User: An aspartate on a helix of pyridoxamine 5'-phosphate oxidase meets two tyrosines and an arginine of this nanobody. What surrounds it?

Target: MTSVPFQNPYDFFSSCFDQAKAAGLPQHDSMVLITATKDARPSGRMVLLKGVVFNQDFRFFTNYESRKAGELIENPRAQLLFYWPHLGRQIRVEGAIEKLSAEDSGAYWNSRGRGSQIGAVASEQSHPLDSYEAMETRVAELTRSFEGQPIPRPERWGGFALKAEYFEFWEDRVNRLHERFTYQREAGKWKIGRLWP

Starting nanobody: QVQLVESGGGLVQAGGSLRLSCAASGFTFSDNPMYWYRQAPGKEREWVAAIYPSGSSTRYADSVKGRFTISRDNAKNTVYLQMNSLKPEDTAVYYCNVPDFFSFRLGSDYWGQGTQVTVSA

Backbone model:
Amino acid sequence: MTSVPFQNPYDFFSSCFDQAKAAGLPQHDSMVLITATKDARPSGRMVLLKGVVFNQDFRFFTNYESRKAGELIENPRAQLLFYWPHLGRQIRVEGAIEKLSAEDSGAYWNSRGRGSQIGAVASEQSHPLDSYEAMETRVAELTRSFEGQPIPRPERWGGFALKAEYFEFWEDRVNRLHERFTYQREAGKWKIGRLWP
Amino acid sequence: QVQLVESGGGLVQAGGSLRLSCAASGFTFSDNPMYWYRQAPGKEREWVAAIYPSGSSTRYADSVKGRFTISRDNAKNTVYLQMNSLKPEDTAVYYCNVPDFFSFRLGSDYWGQGTQVTVSA
Repeated sequence: MTSVPFQNPYDFFSSCFDQAKAAGLPQHDSMVLITATKDARPSGRMVLLKGVVFNQDFRFFTNYESRKAGELIENPRAQLLFYWPHLGRQIRVEGAIEKLSAEDSGAYWNSRGRGSQIGAVASEQSHPLDSYEAMETRVAELTRSFEGQPIPRPERWGGFALKAEYFEFWEDRVNRLHERFTYQREAGKWKIGRLWP
Repeated sequence: QVQLVESGGGLVQAGGSLRLSCAASGFTFSDNPMYWYRQAPGKEREWVAAIYPSGSSTRYADSVKGRFTISRDNAKNTVYLQMNSLKPEDTAVYYCNVPDFFSFRLGSDYWGQGTQVTVSA
């Protein structure tokens, strides 16, 4: 009988995440963000996890006018999928989505390097990109225009918080006998389970 | 803003014990995992131990399992490393660390200045 490694899934996630980082895995903070329209048309893409607030939520930042953001606003539920094949691990996190407050999005914005801020401002005018050269020209123009000045956060750029209701921790084992631990949010507590591969 | 101050290092004979402390400020200590790393002369910094926000979940490098114990006191914003059965190979500067990612401060990891541990044969 294998005991559950952690009683709290945020601790378990943190442990898995720090092992991926310590192993030097490129893109250890990359995840698939899975969204769906109200009529159940699914969509997925890679995004970077930007923060975890213990016992509260998982955070990422994007252009609120993007396809993913439109789907989240229409249908505020998502799954995050982490896959670290070098460690034989996969993690799924599911829950409800909310926009971050302007205050929280601003705090994160102010922590970014200026180059990242300029990149976000430059993409404010993006629709289909005409050329890589056009992007470089725009970045150079904005860099000059903001020289010596604070770069304000574009209103359309901000964060989302996924309030986790379900976790699944998958770990590859010898002979493909994978372990799967589940955590389901119920009445303010976590119901812990184990699934067969 | 974020400050991490290690103490408790020193010179000890092999088989001895030391307890390191790291006082933390400038972030919500109780919401963050805390880590100890060490760096021996001429070597890369290596991870030693982790303690997670609940306070009951810990991890250790294989080289220190059974000898070192990490703990935290959330009321004092302090993380500890109890080091028993010390070996000359444990000689290093020991650093405490909070990853920027889990502190919701997205710039860089934060490190203390370190405390020297020297274990004589």

Reply: That is target Asp18. Its helix faces the binder's CDR2 loop, while CDR3 reaches the neighbouring strands. All structures and binding effects here are predicted rather than measured. Numbering is sequential along each chain, without an antibody scheme.

User: What does mutating Ser108 to Gly in CDR3 do?

Reply: The variant ranks far higher and becomes the current lead. Neither residue steadily touches the target. Binder Phe102 loses target Phe13 and Phe17, and binder Asp109 loses its salt bridge to target Lys21. These contacts don't explain the gain; glycine may permit a more favorable loop shape.

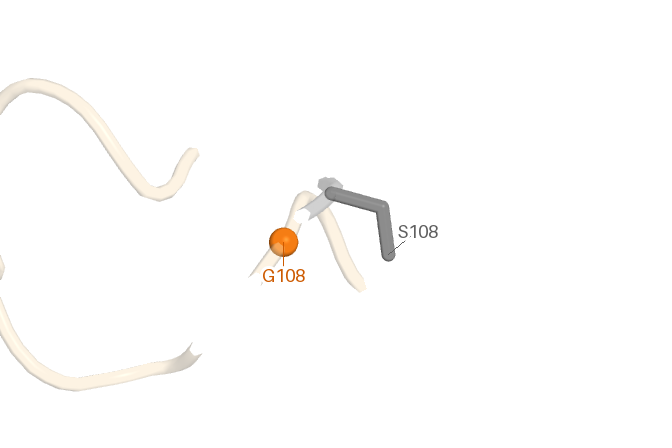
Ser108 to Gly, overlaid on the new pose, with old side chains gray, new ones orange and target residues blue, though none is close enough here. In every panel, a dashed line is a polar contact in that particular model; the description keeps to bonds found in a majority of the models.

User: And Arg59 to Glu in CDR2, with Phe101 to Ile in CDR3?

Reply: This ranks lower. Ile101 keeps the backbone hydrogen bond to target Val52 but stops packing against it. Glu59 trades packing against target Ser15 and Gln19 for a hydrogen bond to Ser15. Either mutation could be responsible.

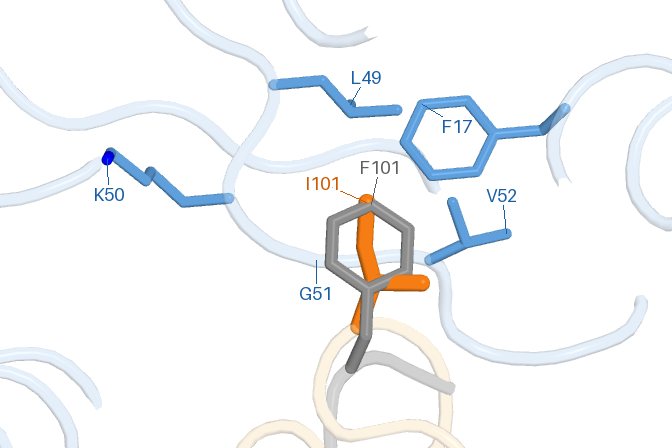
Phe101 to Ile, beside target Phe17 and Leu49 through Val52.

User: What about Tyr52 to His in CDR2?

Reply: It is expected to be a much weaker binder. Tyrosine lies along target Asp11, Ser14 and Ser15 and hydrogen-bonds to Asp18. The variant has no reliable pose; histidine may be too short to span that stretch.

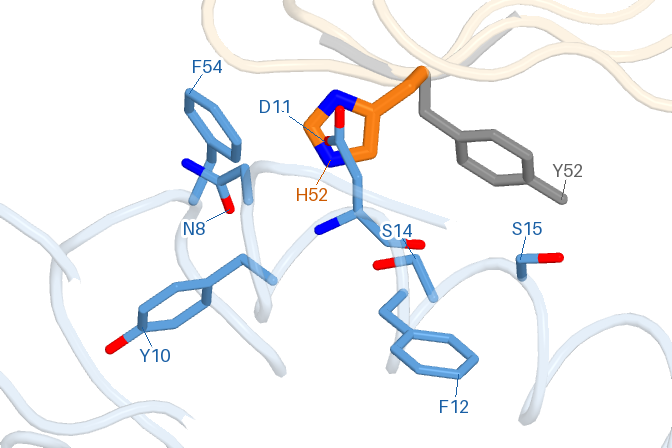
Tyr52 to His on the earlier pose, near target Asp11, Ser14 and Ser15.

User: Tyr52 to Arg, plus Phe104 to His in CDR3?

Reply: The pair ranks far lower. It replaces both the tyrosine on the helix and the ring against target Arg59, Phe61 and Tyr108. Its placement is too uncertain to reveal new contacts.

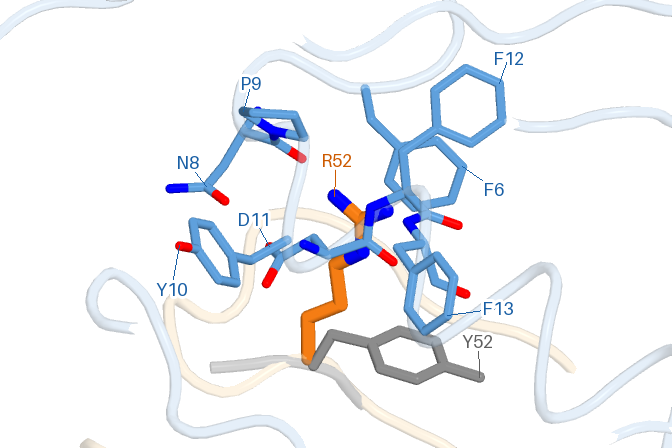
Tyr52 to Arg on the earlier pose, near target Phe6 and Asp11.

User: Tyr52 to Arg with Phe101 to Gln?

Reply: Much weaker binding is predicted, with no dependable pose. Polar glutamine may suit target Phe17 and Leu49 less than phenylalanine does, but its effect isn't isolated.

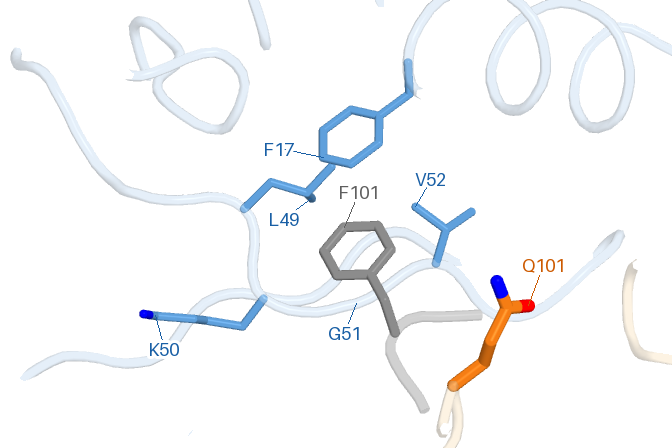
Phe101 to Gln on the earlier pose, near target Phe17 and Leu49.

User: Tyr35 to Lys in CDR1, with Tyr52 to Asn?

Reply: This variant ranks far lower. Both tyrosines that hydrogen-bond to target Asp18 are gone, and although lysine could pair with an aspartate, no convincing arrangement emerges.

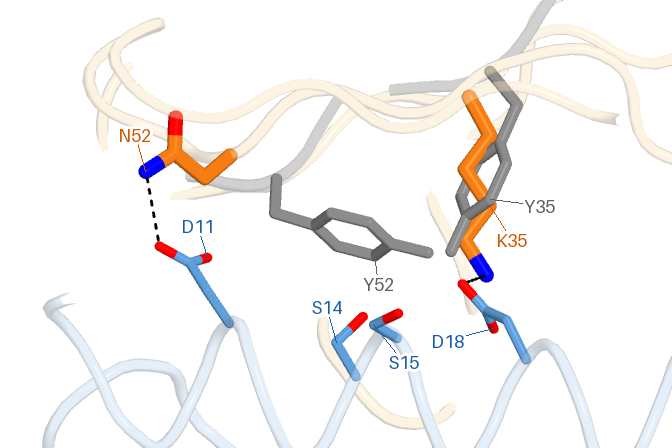
Tyr52 to Asn and Tyr35 to Lys, with target Asp11 and Asp18.

User: Phe101 to Leu and Phe104 to Ser?

Reply: Together they rank lower. Leu101 keeps the same packing partners but loses the backbone bond to target Val52. Little Ser104 gives up target Arg59 and Phe61 and only grazes Tyr108. Either loss may matter.

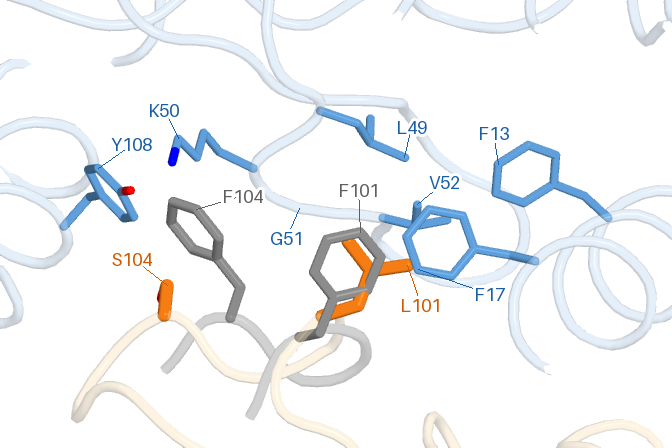
Phe101 to Leu and Phe104 to Ser, with target Phe17, Val52 and Tyr108.

User: How does Phe102 to Tyr in CDR3 fare?

Reply: It is expected to be a stronger binder and becomes the current lead. Phenylalanine rests only against target Ser14. Tyrosine also packs against Asp18 and Val52, and hydrogen-bonds to Asp18 and the Ser14 backbone. Its hydroxyl probably anchors the ring to the helix.

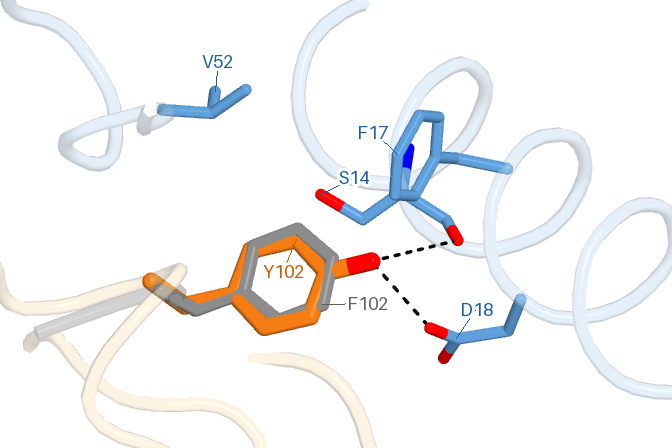
Phe102 to Tyr, with target Ser14, Phe17, Asp18 and Val52.

User: Binder Arg59 to Tyr, with Phe104 to Met?

Reply: This ranks higher, and both mutations join the current lead. Tyr59 keeps target Gln19 but loses Ser15. Met104 retains target Arg59, Phe61 and Tyr108, drops Asp104, and adds Lys50, Gly51 and Val53. A flexible chain may follow these strands better than a ring, though this pair alone cannot assign credit.

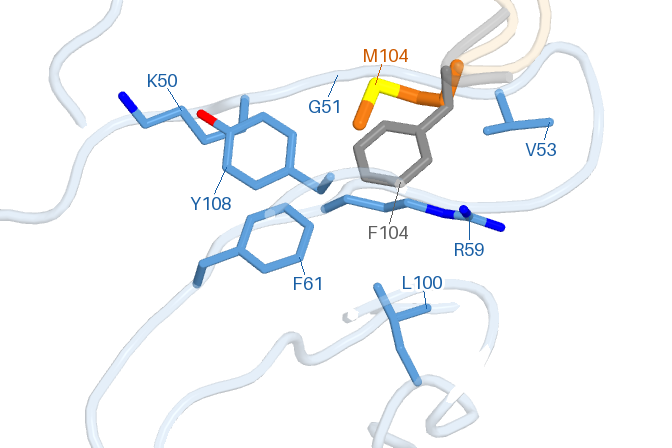
Phe104 to Met, with target Lys50, Val53, Arg59, Phe61 and Tyr108.

User: Phe101 to Trp?

Reply: A much weaker binder is expected. Phenylalanine fits against target Phe17 and Leu49 through Val52, whereas the tryptophan variant cannot be placed reliably. The larger ring may not fit.

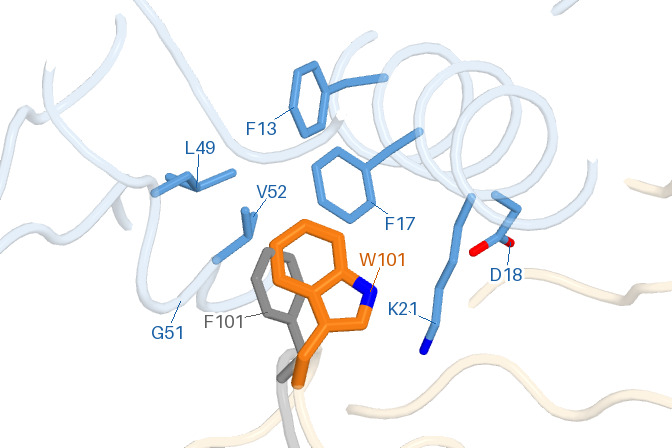
Phe101 to Trp, with target Phe17, Leu49 and Val52.

User: Tyr52 to Asn alongside Met104 to Tyr?

Reply: That ranks far lower. Asn52 holds only target Asp11, and Tyr104 merely brushes target Val53 in place of methionine's broad contact. The binder shifts, and its Ser54 loses its hydrogen bonds to Asp11.

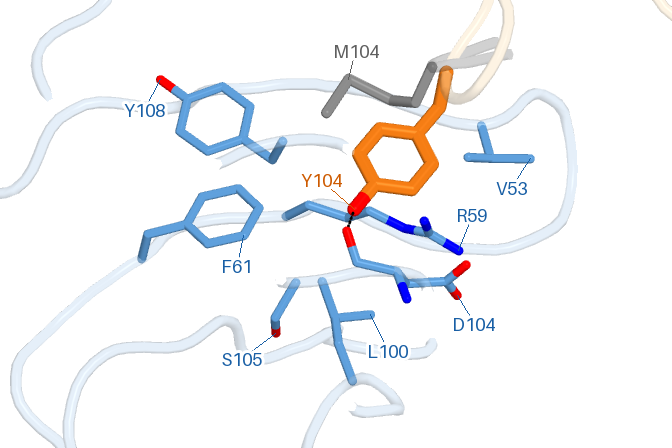
Met104 to Tyr, with target Val53, Arg59, Phe61 and Tyr108.

User: Phe101 to Val with Met104 to Tyr?

Reply: Predicted binding is much weaker. Val101 stops packing against target Lys50 and Val52. Tyr104 hydrogen-bonds to target Arg59 and, through its backbone, Ser111, but keeps only Tyr108 as a packing partner. The new bonds apparently cannot compensate.

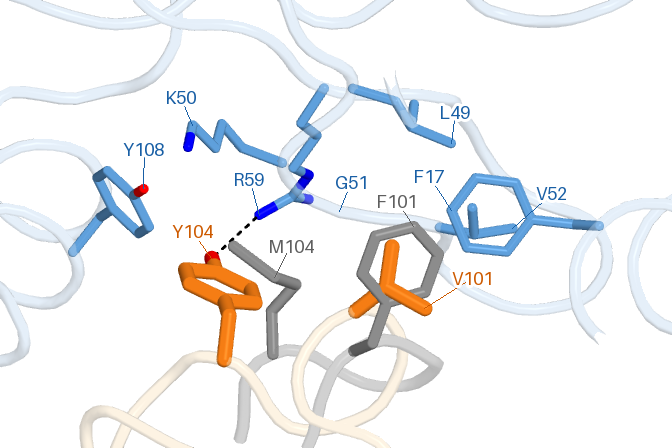
Met104 to Tyr and Phe101 to Val, with target Phe17, Arg59 and Tyr108.

User: Tyr59 back to Arg, with Phe101 to Val?

Reply: It ranks far lower. Binder Arg59 adds a hydrogen bond to target Ser15, but Val101 again sheds packing, and Met104 loses target Lys50 and Val53.

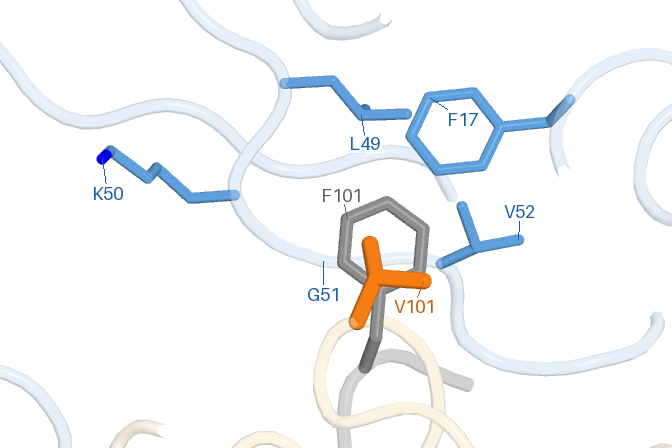
Phe101 to Val, with target Phe17 and Leu49 through Val52.

User: And Tyr59 to Arg alone?

Reply: It ranks about the same, so the current lead keeps tyrosine. Arginine touches target Ser15 as well as Gln19. This tie points to Met104 as the source of the earlier paired gain.

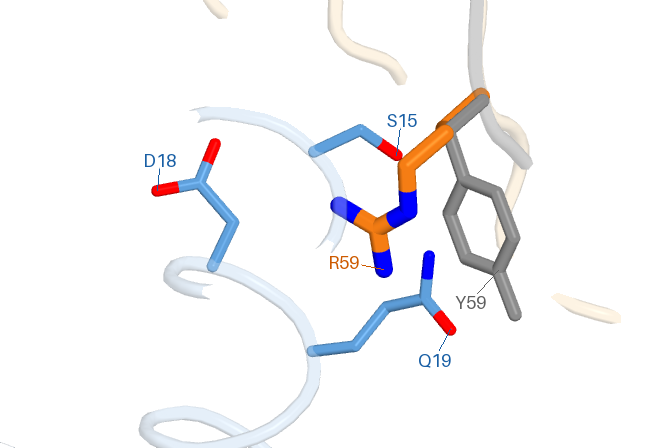
Tyr59 to Arg, with target Ser15, Asp18 and Gln19.

User: Phe101 to Val alone?

Reply: This is expected to be a much weaker binder. The backbone bond survives, but packing against target Phe17, Lys50 and Val52 disappears. Valine seems too small to cover this patch.

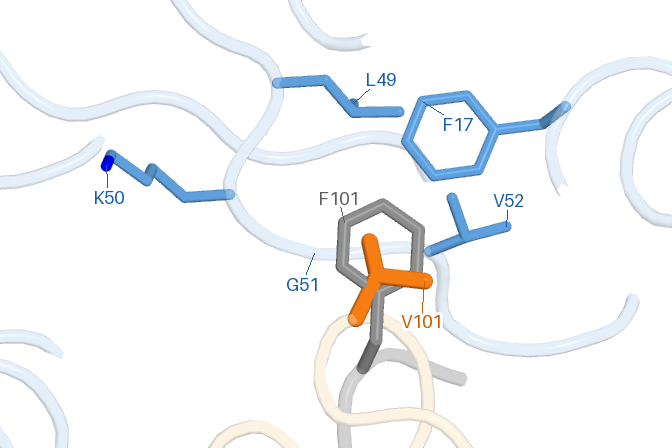
Phe101 to Val, beside target Phe17, Lys50 and Val52.

User: Met104 to Tyr by itself?

Reply: The variant ranks far lower. Tyrosine keeps target Val53 and Arg59 and hydrogen-bonds to target Asp104, but loses Lys50, Gly51, Phe61 and Tyr108. Since phenylalanine is tolerated here, the hydroxyl may force the ring into a poorer position.

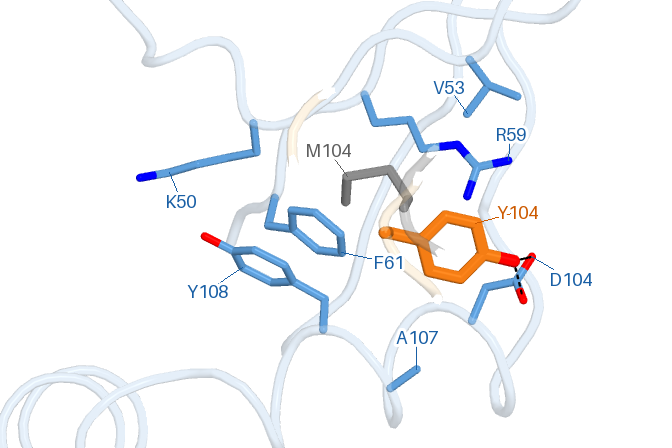
Met104 to Tyr, with target Val53, Arg59 and Asp104.

User: Pro53 to Asn in CDR2, with Phe101 to Leu?

Reply: Much weaker binding is expected. Asn53 keeps proline's contact with target Phe54 and adds a backbone bond to Asp11. Leu101 loses target Lys50, and Met104 loses Lys50 and Val53. Reduced packing or the loss of proline's rigidity could contribute.

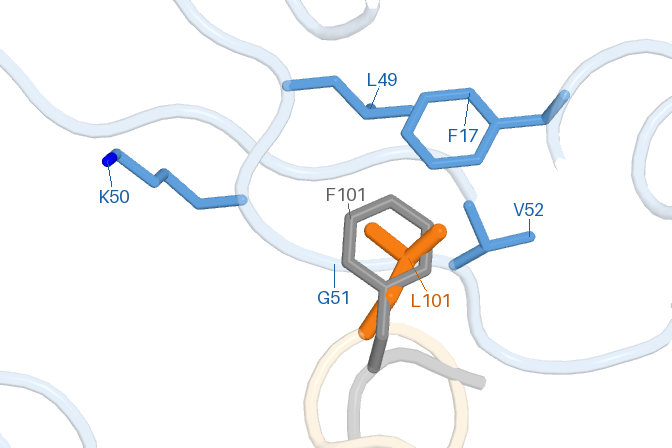
Phe101 to Leu, with target Phe17 and Leu49 through Val52.

User: Which design is best overall, and what does this target want?

Reply: The best carries Arg59 to Tyr, Phe102 to Tyr, Phe104 to Met and Ser108 to Gly. It ranks far higher than the start, with a confidently predicted interface.

Final nanobody: QVQLVESGGGLVQAGGSLRLSCAASGFTFSDNPMYWYRQAPGKEREWVAAIYPSGSSTYYADSVKGRFTISRDNAKNTVYLQMNSLKPEDTAVYYCNVPDFYSMRLGGDYWGQGTQVTVSA

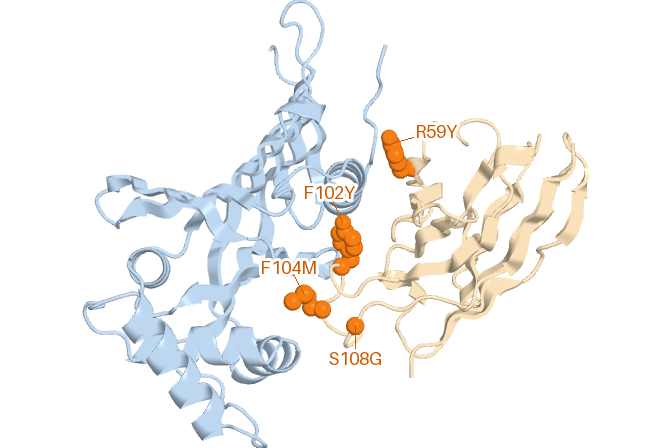
The final complex, with the target pale blue, the binder pale orange and mutated side chains as orange spheres.

Along the helix, the predictions favor binder tyrosines at 35, 52 and 102, all hydrogen-bonding to target Asp18, while binder Ser54 and Ser57 hold target Asp11. Over the strands, they favor closely fitting nonpolar side chains: phenylalanine at binder position 101, with its backbone bonded to target Val52, and flexible methionine at binder position 104. Glycine is preferred at binder position 108 despite making no steady contact, and 59 accepts tyrosine or arginine.

The binder mutations to avoid most clearly are histidine at 52, valine or tryptophan at 101, and tyrosine at 104. The predictions favor adding hydrogen bonds where the existing packing is preserved.